The target is a transmembrane protein from Nitrosomonas, possibly just one domain of it.

Target sequence: MVFLYTKPNLQVIRRSCRKIWLLLKSKYAILDFKNKLLIYFKEKILFYLVLRALSSLLILSYSPLAYAEQPTEYRMKVAFLYNFAAYTKWPDRQGQDLNLCIYGEDPFGEHLQHLQQKKINGYEIIIQYTKNINDLSNCQMIFITRSVIGNLDDIITLSHEKPILTVADTPGAASQGIMLNMAVKEGKITFEANVITAKKSGLRLSSQLLRFASKVYQ

Starting minibinder: MDDELIEFFYEAIVAIASADDKEEREELYQMVIEILKELLDEDDDDDESVEDILDKIGFLGNVASVFSGDSDNSKMRKAIARMKRKIRKYIE

Co-folded model of the target and the binder:
Amino acid sequence: MVFLYTKPNLQVIRRSCRKIWLLLKSKYAILDFKNKLLIYFKEKILFYLVLRALSSLLILSYSPLAYAEQPTEYRMKVAFLYNFAAYTKWPDRQGQDLNLCIYGEDPFGEHLQHLQQKKINGYEIIIQYTKNINDLSNCQMIFITRSVIGNLDDIITLSHEKPILTVADTPGAASQGIMLNMAVKEGKITFEANVITAKKSGLRLSSQLLRFASKVYQ
Amino acid sequence: MDDELIEFFYEAIVAIASADDKEEREELYQMVIEILKELLDEDDDDDESVEDILDKIGFLGNVASVFSGDSDNSKMRKAIARMKRKIRKYIE
């Protein structure tokens, strides 16, 4: 009578979870387990979100709004740049540093500081800023800003000659050959991936990265 | 379906990214780690679609680690890896 009836709550939970997991292959059959998970996550996360919202309300009543209009979007995009590098494999690894080049007018500002103390697979991230395309040949990763999107053909040519990960956030950039293009849809960061261009450059985008992409050119 | 769980983790990451205080970001990040551990320790049933959900959560968790003191996201990676090992055992 030990495992069947000595812990009835645990056995009910295991049965429900196993059934839900077996039915995750079906879009519509995981309702009971999914509802329990959603309630559990909702209560913990919602409590923190409510406390944060209440704190922000108090601060807003005392502080004039010199606050940046969209700090969360740019912070999130910076964190996605980290992931793009972390989930990409370069064919020849001699240096210990990853040169991330911001090409054009820097849209990130202070938010890039979140990367300067991070490592990717043991590499340190070195952030470089340039408006000169001739400086880009030393980069492992380039963020092509909207200010220089008119030079796209030159960047694509460079990436065919060297294993340089190209990233943008300009609509249509992925279909034009940029390897990873970020967008904001309904307040969330999404991205498109161009595996054709990445393969031509000798880069490998992991399947884990591609599963999160909203569209994959391949 | 799977989107609702991913949505919860995305909202949690937005809360971390929106927090102004470094210590608050660390506390929220640790809460996400503990929720992930608690959820996965309760049920290890075999399902390939669960591994796909965990890969997406791992991607989002790595995004969140940028805002924490977890300099190489080692805590998040260890939690996800432990969960995947448990699932592989039950798939076999």

However believable they look, all structures and binding effects here were computed, not measured.

The first mutant, I6R/F9W/Y10H, changed helix 1 of the starting binder, which had no reliable pose from which to read contacts. It merited a look, because it improved predicted binding, and it became the current lead. W9 packed against target F212 and H10 against target K188, while R6 found no lasting partner. The broad tryptophan ring plausibly suited the exposed phenylalanine, though no mutation could be credited alone.

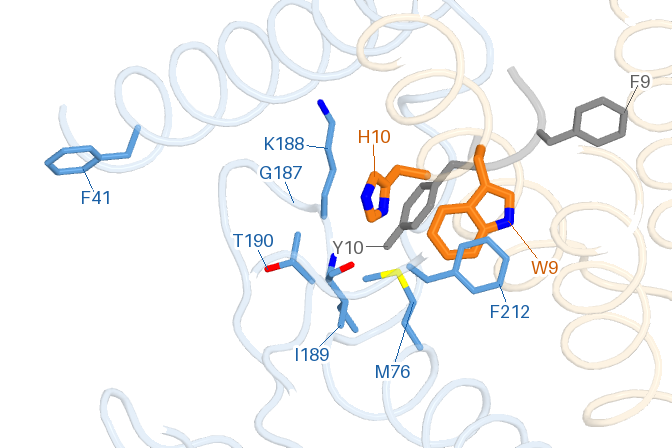
Y10H and F9W near target K188 and F212, with old side chains in gray, new ones in orange and target residues in blue. Each close-up shows one of several predicted models, with close polar atoms joined by dashes; the discussion ignores those that don't recur across predictions.

V63I/S68F/D70K altered helix 3 and the following loop. V63 had rested on target A79, the S68 backbone had hydrogen-bonded to target K118, and D70 had formed a salt bridge with that lysine. Predicted affinity fell far below the current lead's, and no dependable pose remained. Placing a positive charge beside K118 may have been repulsive, and the larger isoleucine may have crowded A79.

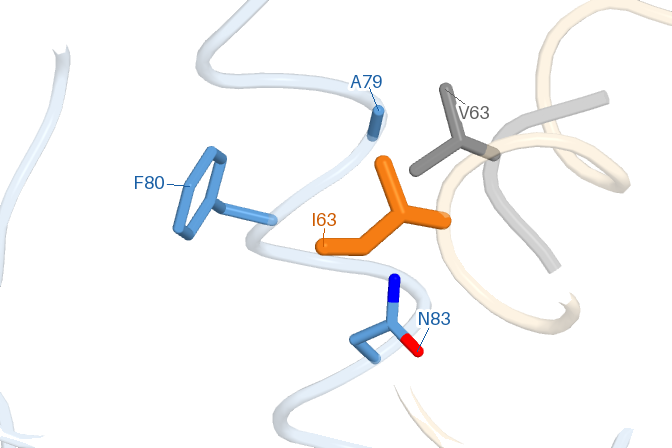
V63I laid onto the earlier pose, with target A79, F80 and N83.

E7M/I13R replaced two helix 1 residues: E7, salt-bridged to target K188, and I13, which lay against target F80. Modelled engagement with the target faded sharply, leaving no clear pose. Methionine could not keep the charge pair, and arginine probably fitted poorly in a hydrophobic contact.

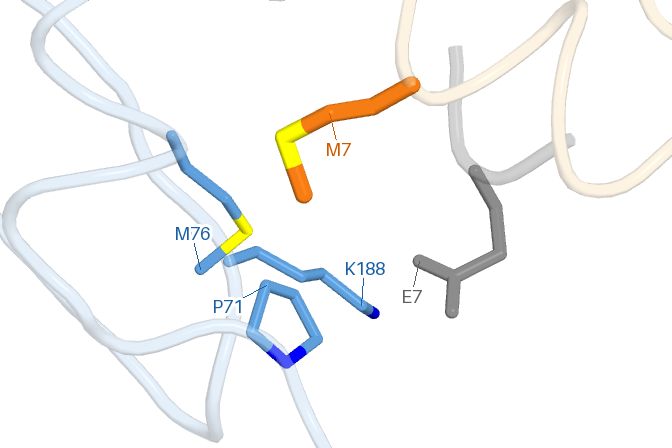
E7M laid onto the earlier pose, with target P71, M76 and K188.

In R6S/A17K, also on helix 1, R6 had lacked a stable contact, while the A17 backbone had hydrogen-bonded to target R75. As a result of the pair, much predicted affinity was lost, along with any reliable pose. A long, positive lysine may have been unwelcome so close to the target's arginine.

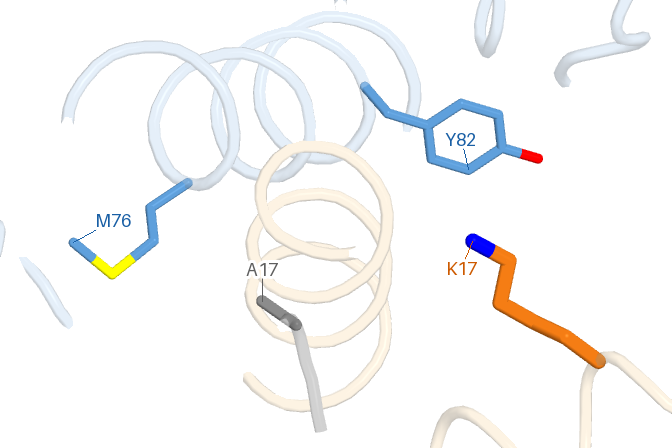
A17K laid onto the earlier pose, with target M76 and Y82.

R6K/S18M/V63I changed the unpartnered R6, along with S18, which touched target P71, and V63, which touched target A79. The computed outcome against the current lead was a loss, and the binder could not be placed with confidence. Both contact residues had grown, perhaps beyond the available room. V63I had now appeared in two losing mutants, though never alone.

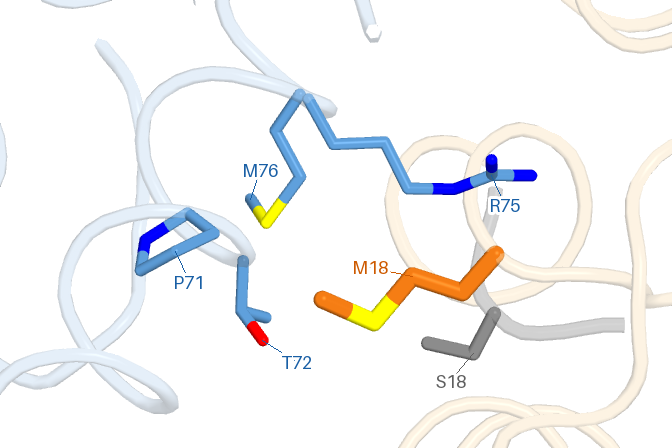
S18M with target P71, T72, R75 and M76.

E7R/S18R/F67I revisited E7 at target K188 and S18 at target P71, and changed helix 3's F67, which nestled among target R75, A79 and H114. It severely impaired predicted binding and gave no trustworthy pose. The arginines probably faced like charges at target K188 and R75, while isoleucine lacked the flat ring that had spanned the F67 site.

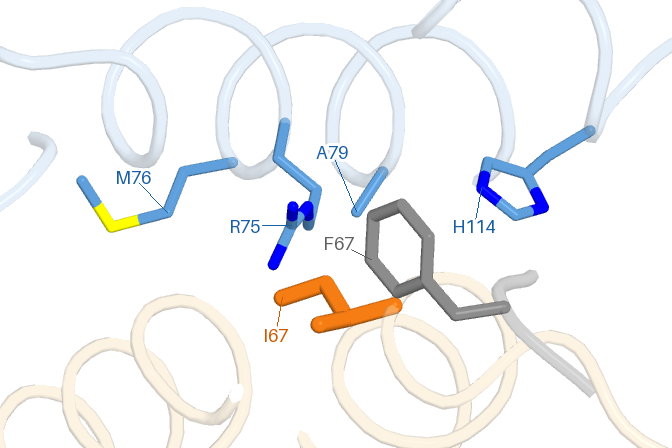
F67I with target R75, M76, A79 and H114.

F8I/K22D changed one residue each in helices 1 and 2, neither in regular contact with the target. Predicted affinity rose far above the current lead's, and this mutant took its place. Neither new residue held a contact, but the pose shifted and binder W9 now also reached target F80. The benefit may have been indirect, through helix packing or overall charge; the mutated residues' contacts did not explain it.

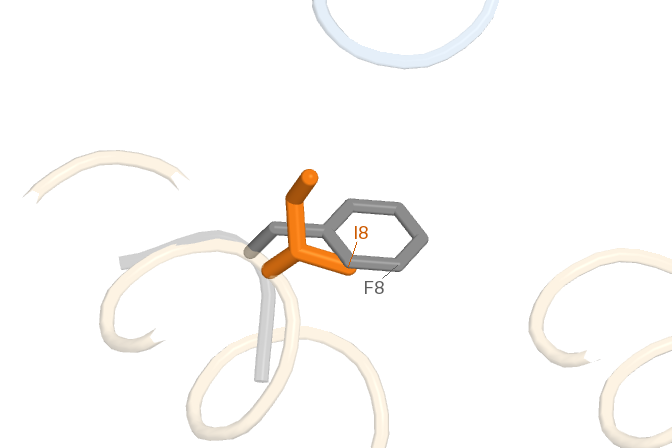
F8I with the old binder laid onto the new pose, and no target residue near enough to draw.

In A15Y/V66A, helix 1's A15 had no persistent partner, whereas helix 3's V66 sat against target Y82 and L115. Modelled engagement weakened drastically, and the pose became uncertain. Trimming valine probably left a hydrophobic gap, although the bulky tyrosine could also have disturbed the binder's fold.

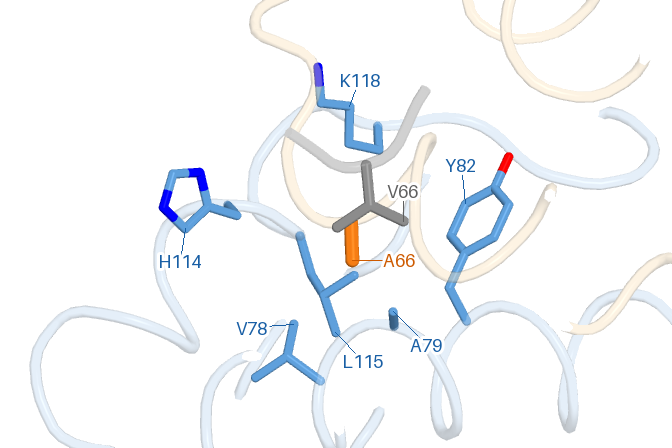
V66A laid onto the earlier pose, with target V78, A79, Y82, H114, L115 and K118.

E38D/F59W paired helix 2's E38, then without a steady contact, with helix 3's F59, which packed on target F80, N83 and F212. Predicted affinity was neither appreciably gained nor lost, so the current lead stayed. In a shifted pose, D38 touched target K42. W59 kept the old partners, added target F84, Y87, F191 and L209, and hydrogen-bonded through its backbone to N83. This aromatic patch apparently had room for a larger ring, but wider contact brought no clear advantage.

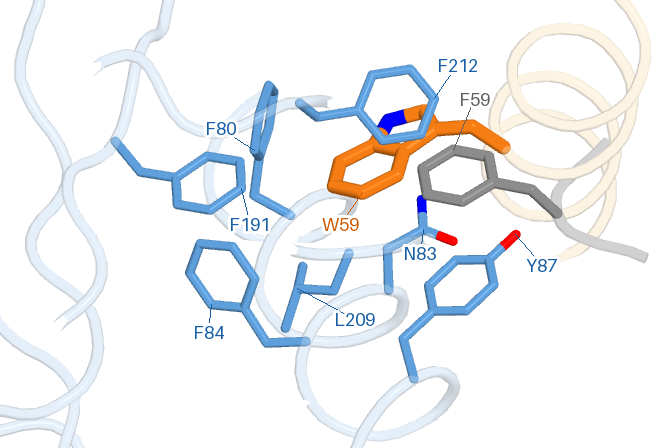
F59W among target F80, N83, F84, Y87, F191, L209 and F212.

D44G/K56V changed D44, a loop residue with no regular partner, and helix 3's K56, which leaned on target F212. The computed outcome was a large gain, making this the current lead. V56 still met F212, and G44 stayed clear of the target. As the pose shifted, binder M1 reached F212, D55 packed on target R211 and D52 formed a salt bridge with it, while binder R77 lost its hydrogen bond to the target K119 backbone. Valine plausibly offered F212 a nonpolar surface without a positive charge near R211, though glycine may also have relaxed the loop.

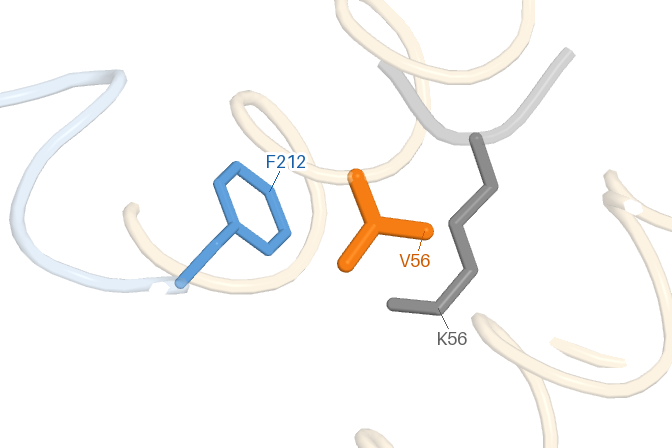
K56V beside target F212.

E4F/F59Q/F67Y changed helix 1's unpartnered E4 and two aromatic residues: F59, at target F80, N83 and F212, and F67, at target R75, A79 and H114. The combination greatly impaired predicted binding. F4 found no partner, and Y67 kept the old contacts while adding a hydrogen bond to the R75 backbone. In the altered pose, Q59 touched target Y87 and F212 and hydrogen-bonded to the target Q208 backbone, but left F80 and N83. Binder D55 and N62 also lost packing. New hydrogen bonds seemingly could not repay the loss of the ring at 59.

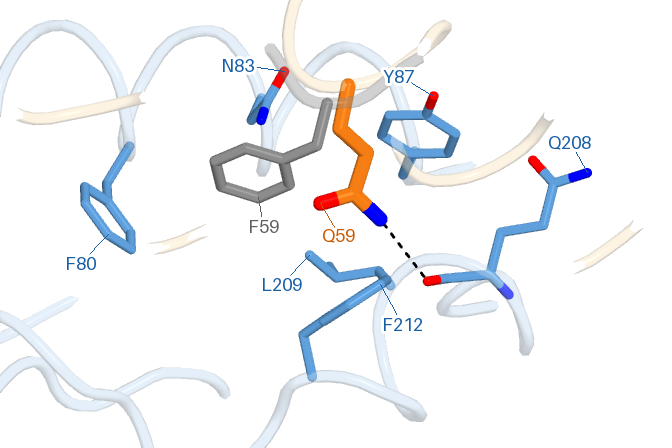
F59Q with target F80, N83, Y87, Q208, L209 and F212.

S65I/D70E concerned helix 3's S65, whose backbone hydrogen-bonded to target K118, and the loop's D70, which by now only grazed that lysine. Predicted affinity showed little departure from the current lead, which was retained. I65 kept the hydrogen bond and added packing on target Y82, while E70 remained marginal. Binder V66 reached target A79, but binder S71 lost its backbone pairing with target K119, perhaps cancelling the gains.

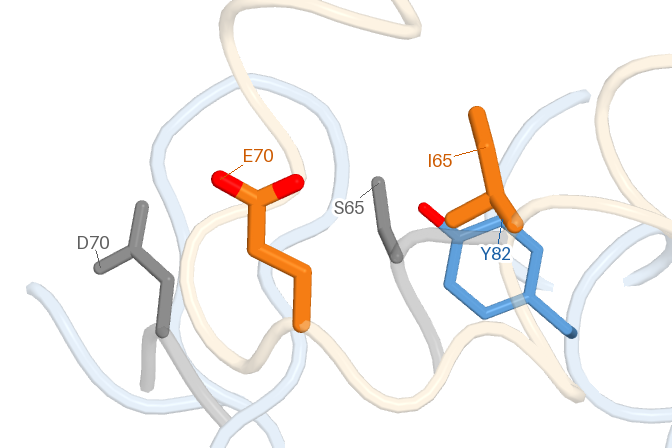
S65I and D70E with target Y82.

V14R/S65I combined the same change at S65 with one at helix 1's V14, which rested on target M76. Modelled engagement remained roughly steady, and the current lead stood. Binder R14 still packed on M76, probably through its nonpolar stem, and hydrogen-bonded to the target G187 backbone. The pose moved, and I65 met target Y82 but lost the bond to K118. Binder S71 again parted from target K119, suggesting a similar trade.

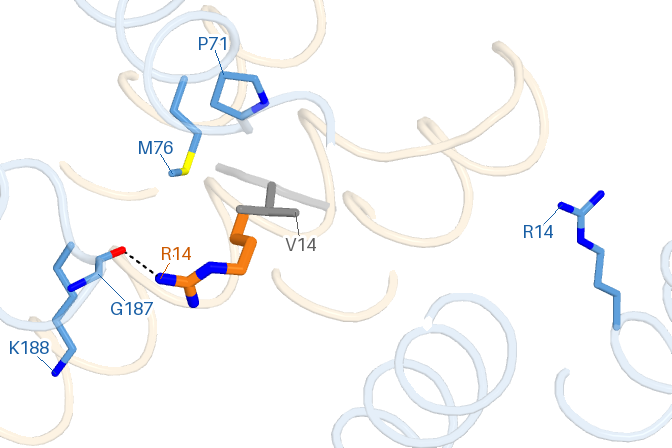
Binder V14R with the target's R14, P71, M76, G187 and K188.

I35L/E38R altered helix 2, where I35 touched target W21 and E38 now touched target L37. As a result, predicted affinity was lost. Neither replacement held a contact, the pose shifted, and binder S71 let go of target K119. Leucine's different branching may have suited W21 less well, and arginine may have been repelled by nearby target K34.

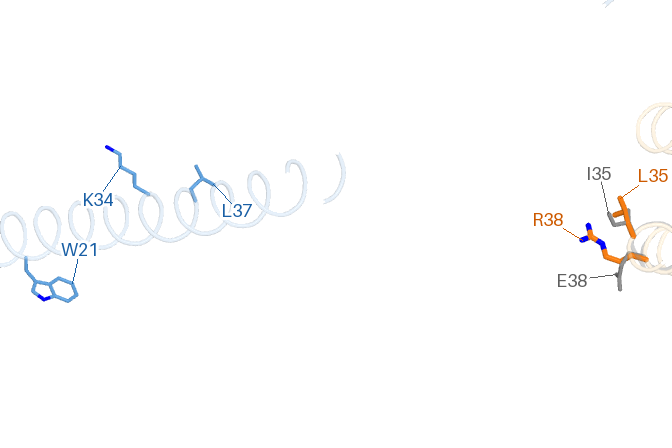
E38R and I35L with target W21, K34 and L37.

I13K/V56Y/F67W replaced I13 at target F80, V56 at target F212, and F67 at target R75, A79 and H114. The computed outcome against the current lead was a heavy loss, with no credible pose. Lysine, like arginine earlier, put charge into a hydrophobic contact, and the larger rings may have overfilled their sites.

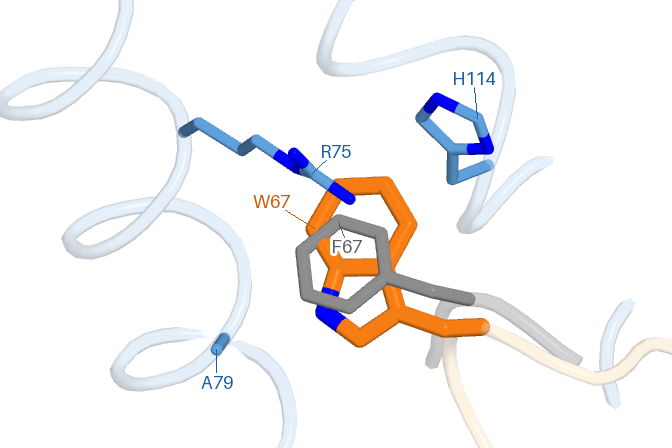
F67W with target R75, A79 and H114.

The best design was therefore the D44G/K56V mutant, which also carried I6R/F9W/Y10H and F8I/K22D. It had a confidently modelled interface and far better predicted binding than the start.

Final minibinder: MDDELREIWHEAIVAIASADDDEEREELYQMVIEILKELLDEDGDDDESVEDILDVIGFLGNVASVFSGDSDNSKMRKAIARMKRKIRKYIE

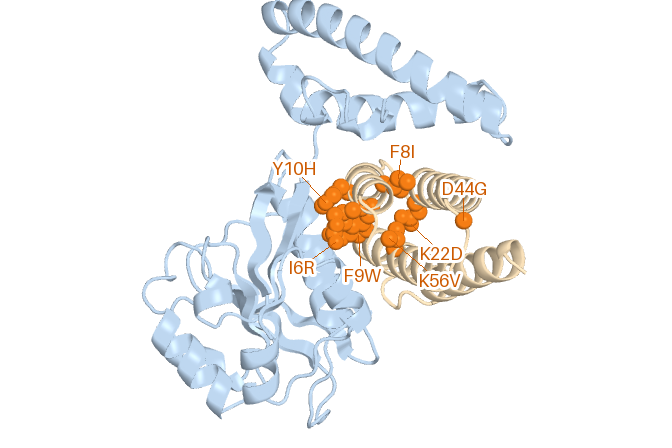
The whole final complex, with the target pale blue, the binder pale orange and side chains that differ from the start as orange spheres.

The predictions favored a hydrophobic core on helices 1 and 3. Target F80 and F212 were covered by binder W9, I13, a compact V56 and an aromatic residue at 59, either phenylalanine or tryptophan. Binder V63, V66 and F67 covered the patch around target A79, Y82, H114 and L115, while I35 on helix 2 met target W21.

Around that core, the predictions favored acidic side chains facing positive ones: binder E7 at target K188, and D52 and D55 at target R211. Binder R6 hydrogen-bonded to the backbone of target R211 and F212, and the end of helix 3 and its loop hydrogen-bonded to target K118 and K119. Small residues at binder 17 and 18 appeared to suit the approach to target R75 and P71.

Since mutations always came in groups, the warnings are inferences. The predictions argued against positive charge at binder 7, 13, 17, 18 and 70, a polar replacement for F59, shrinking V66, enlarging V63, and reshaping F67. Extra contacts at 14, 59 and 65 brought no clear predicted gain, whereas changes outside the interface sometimes accompanied a large one.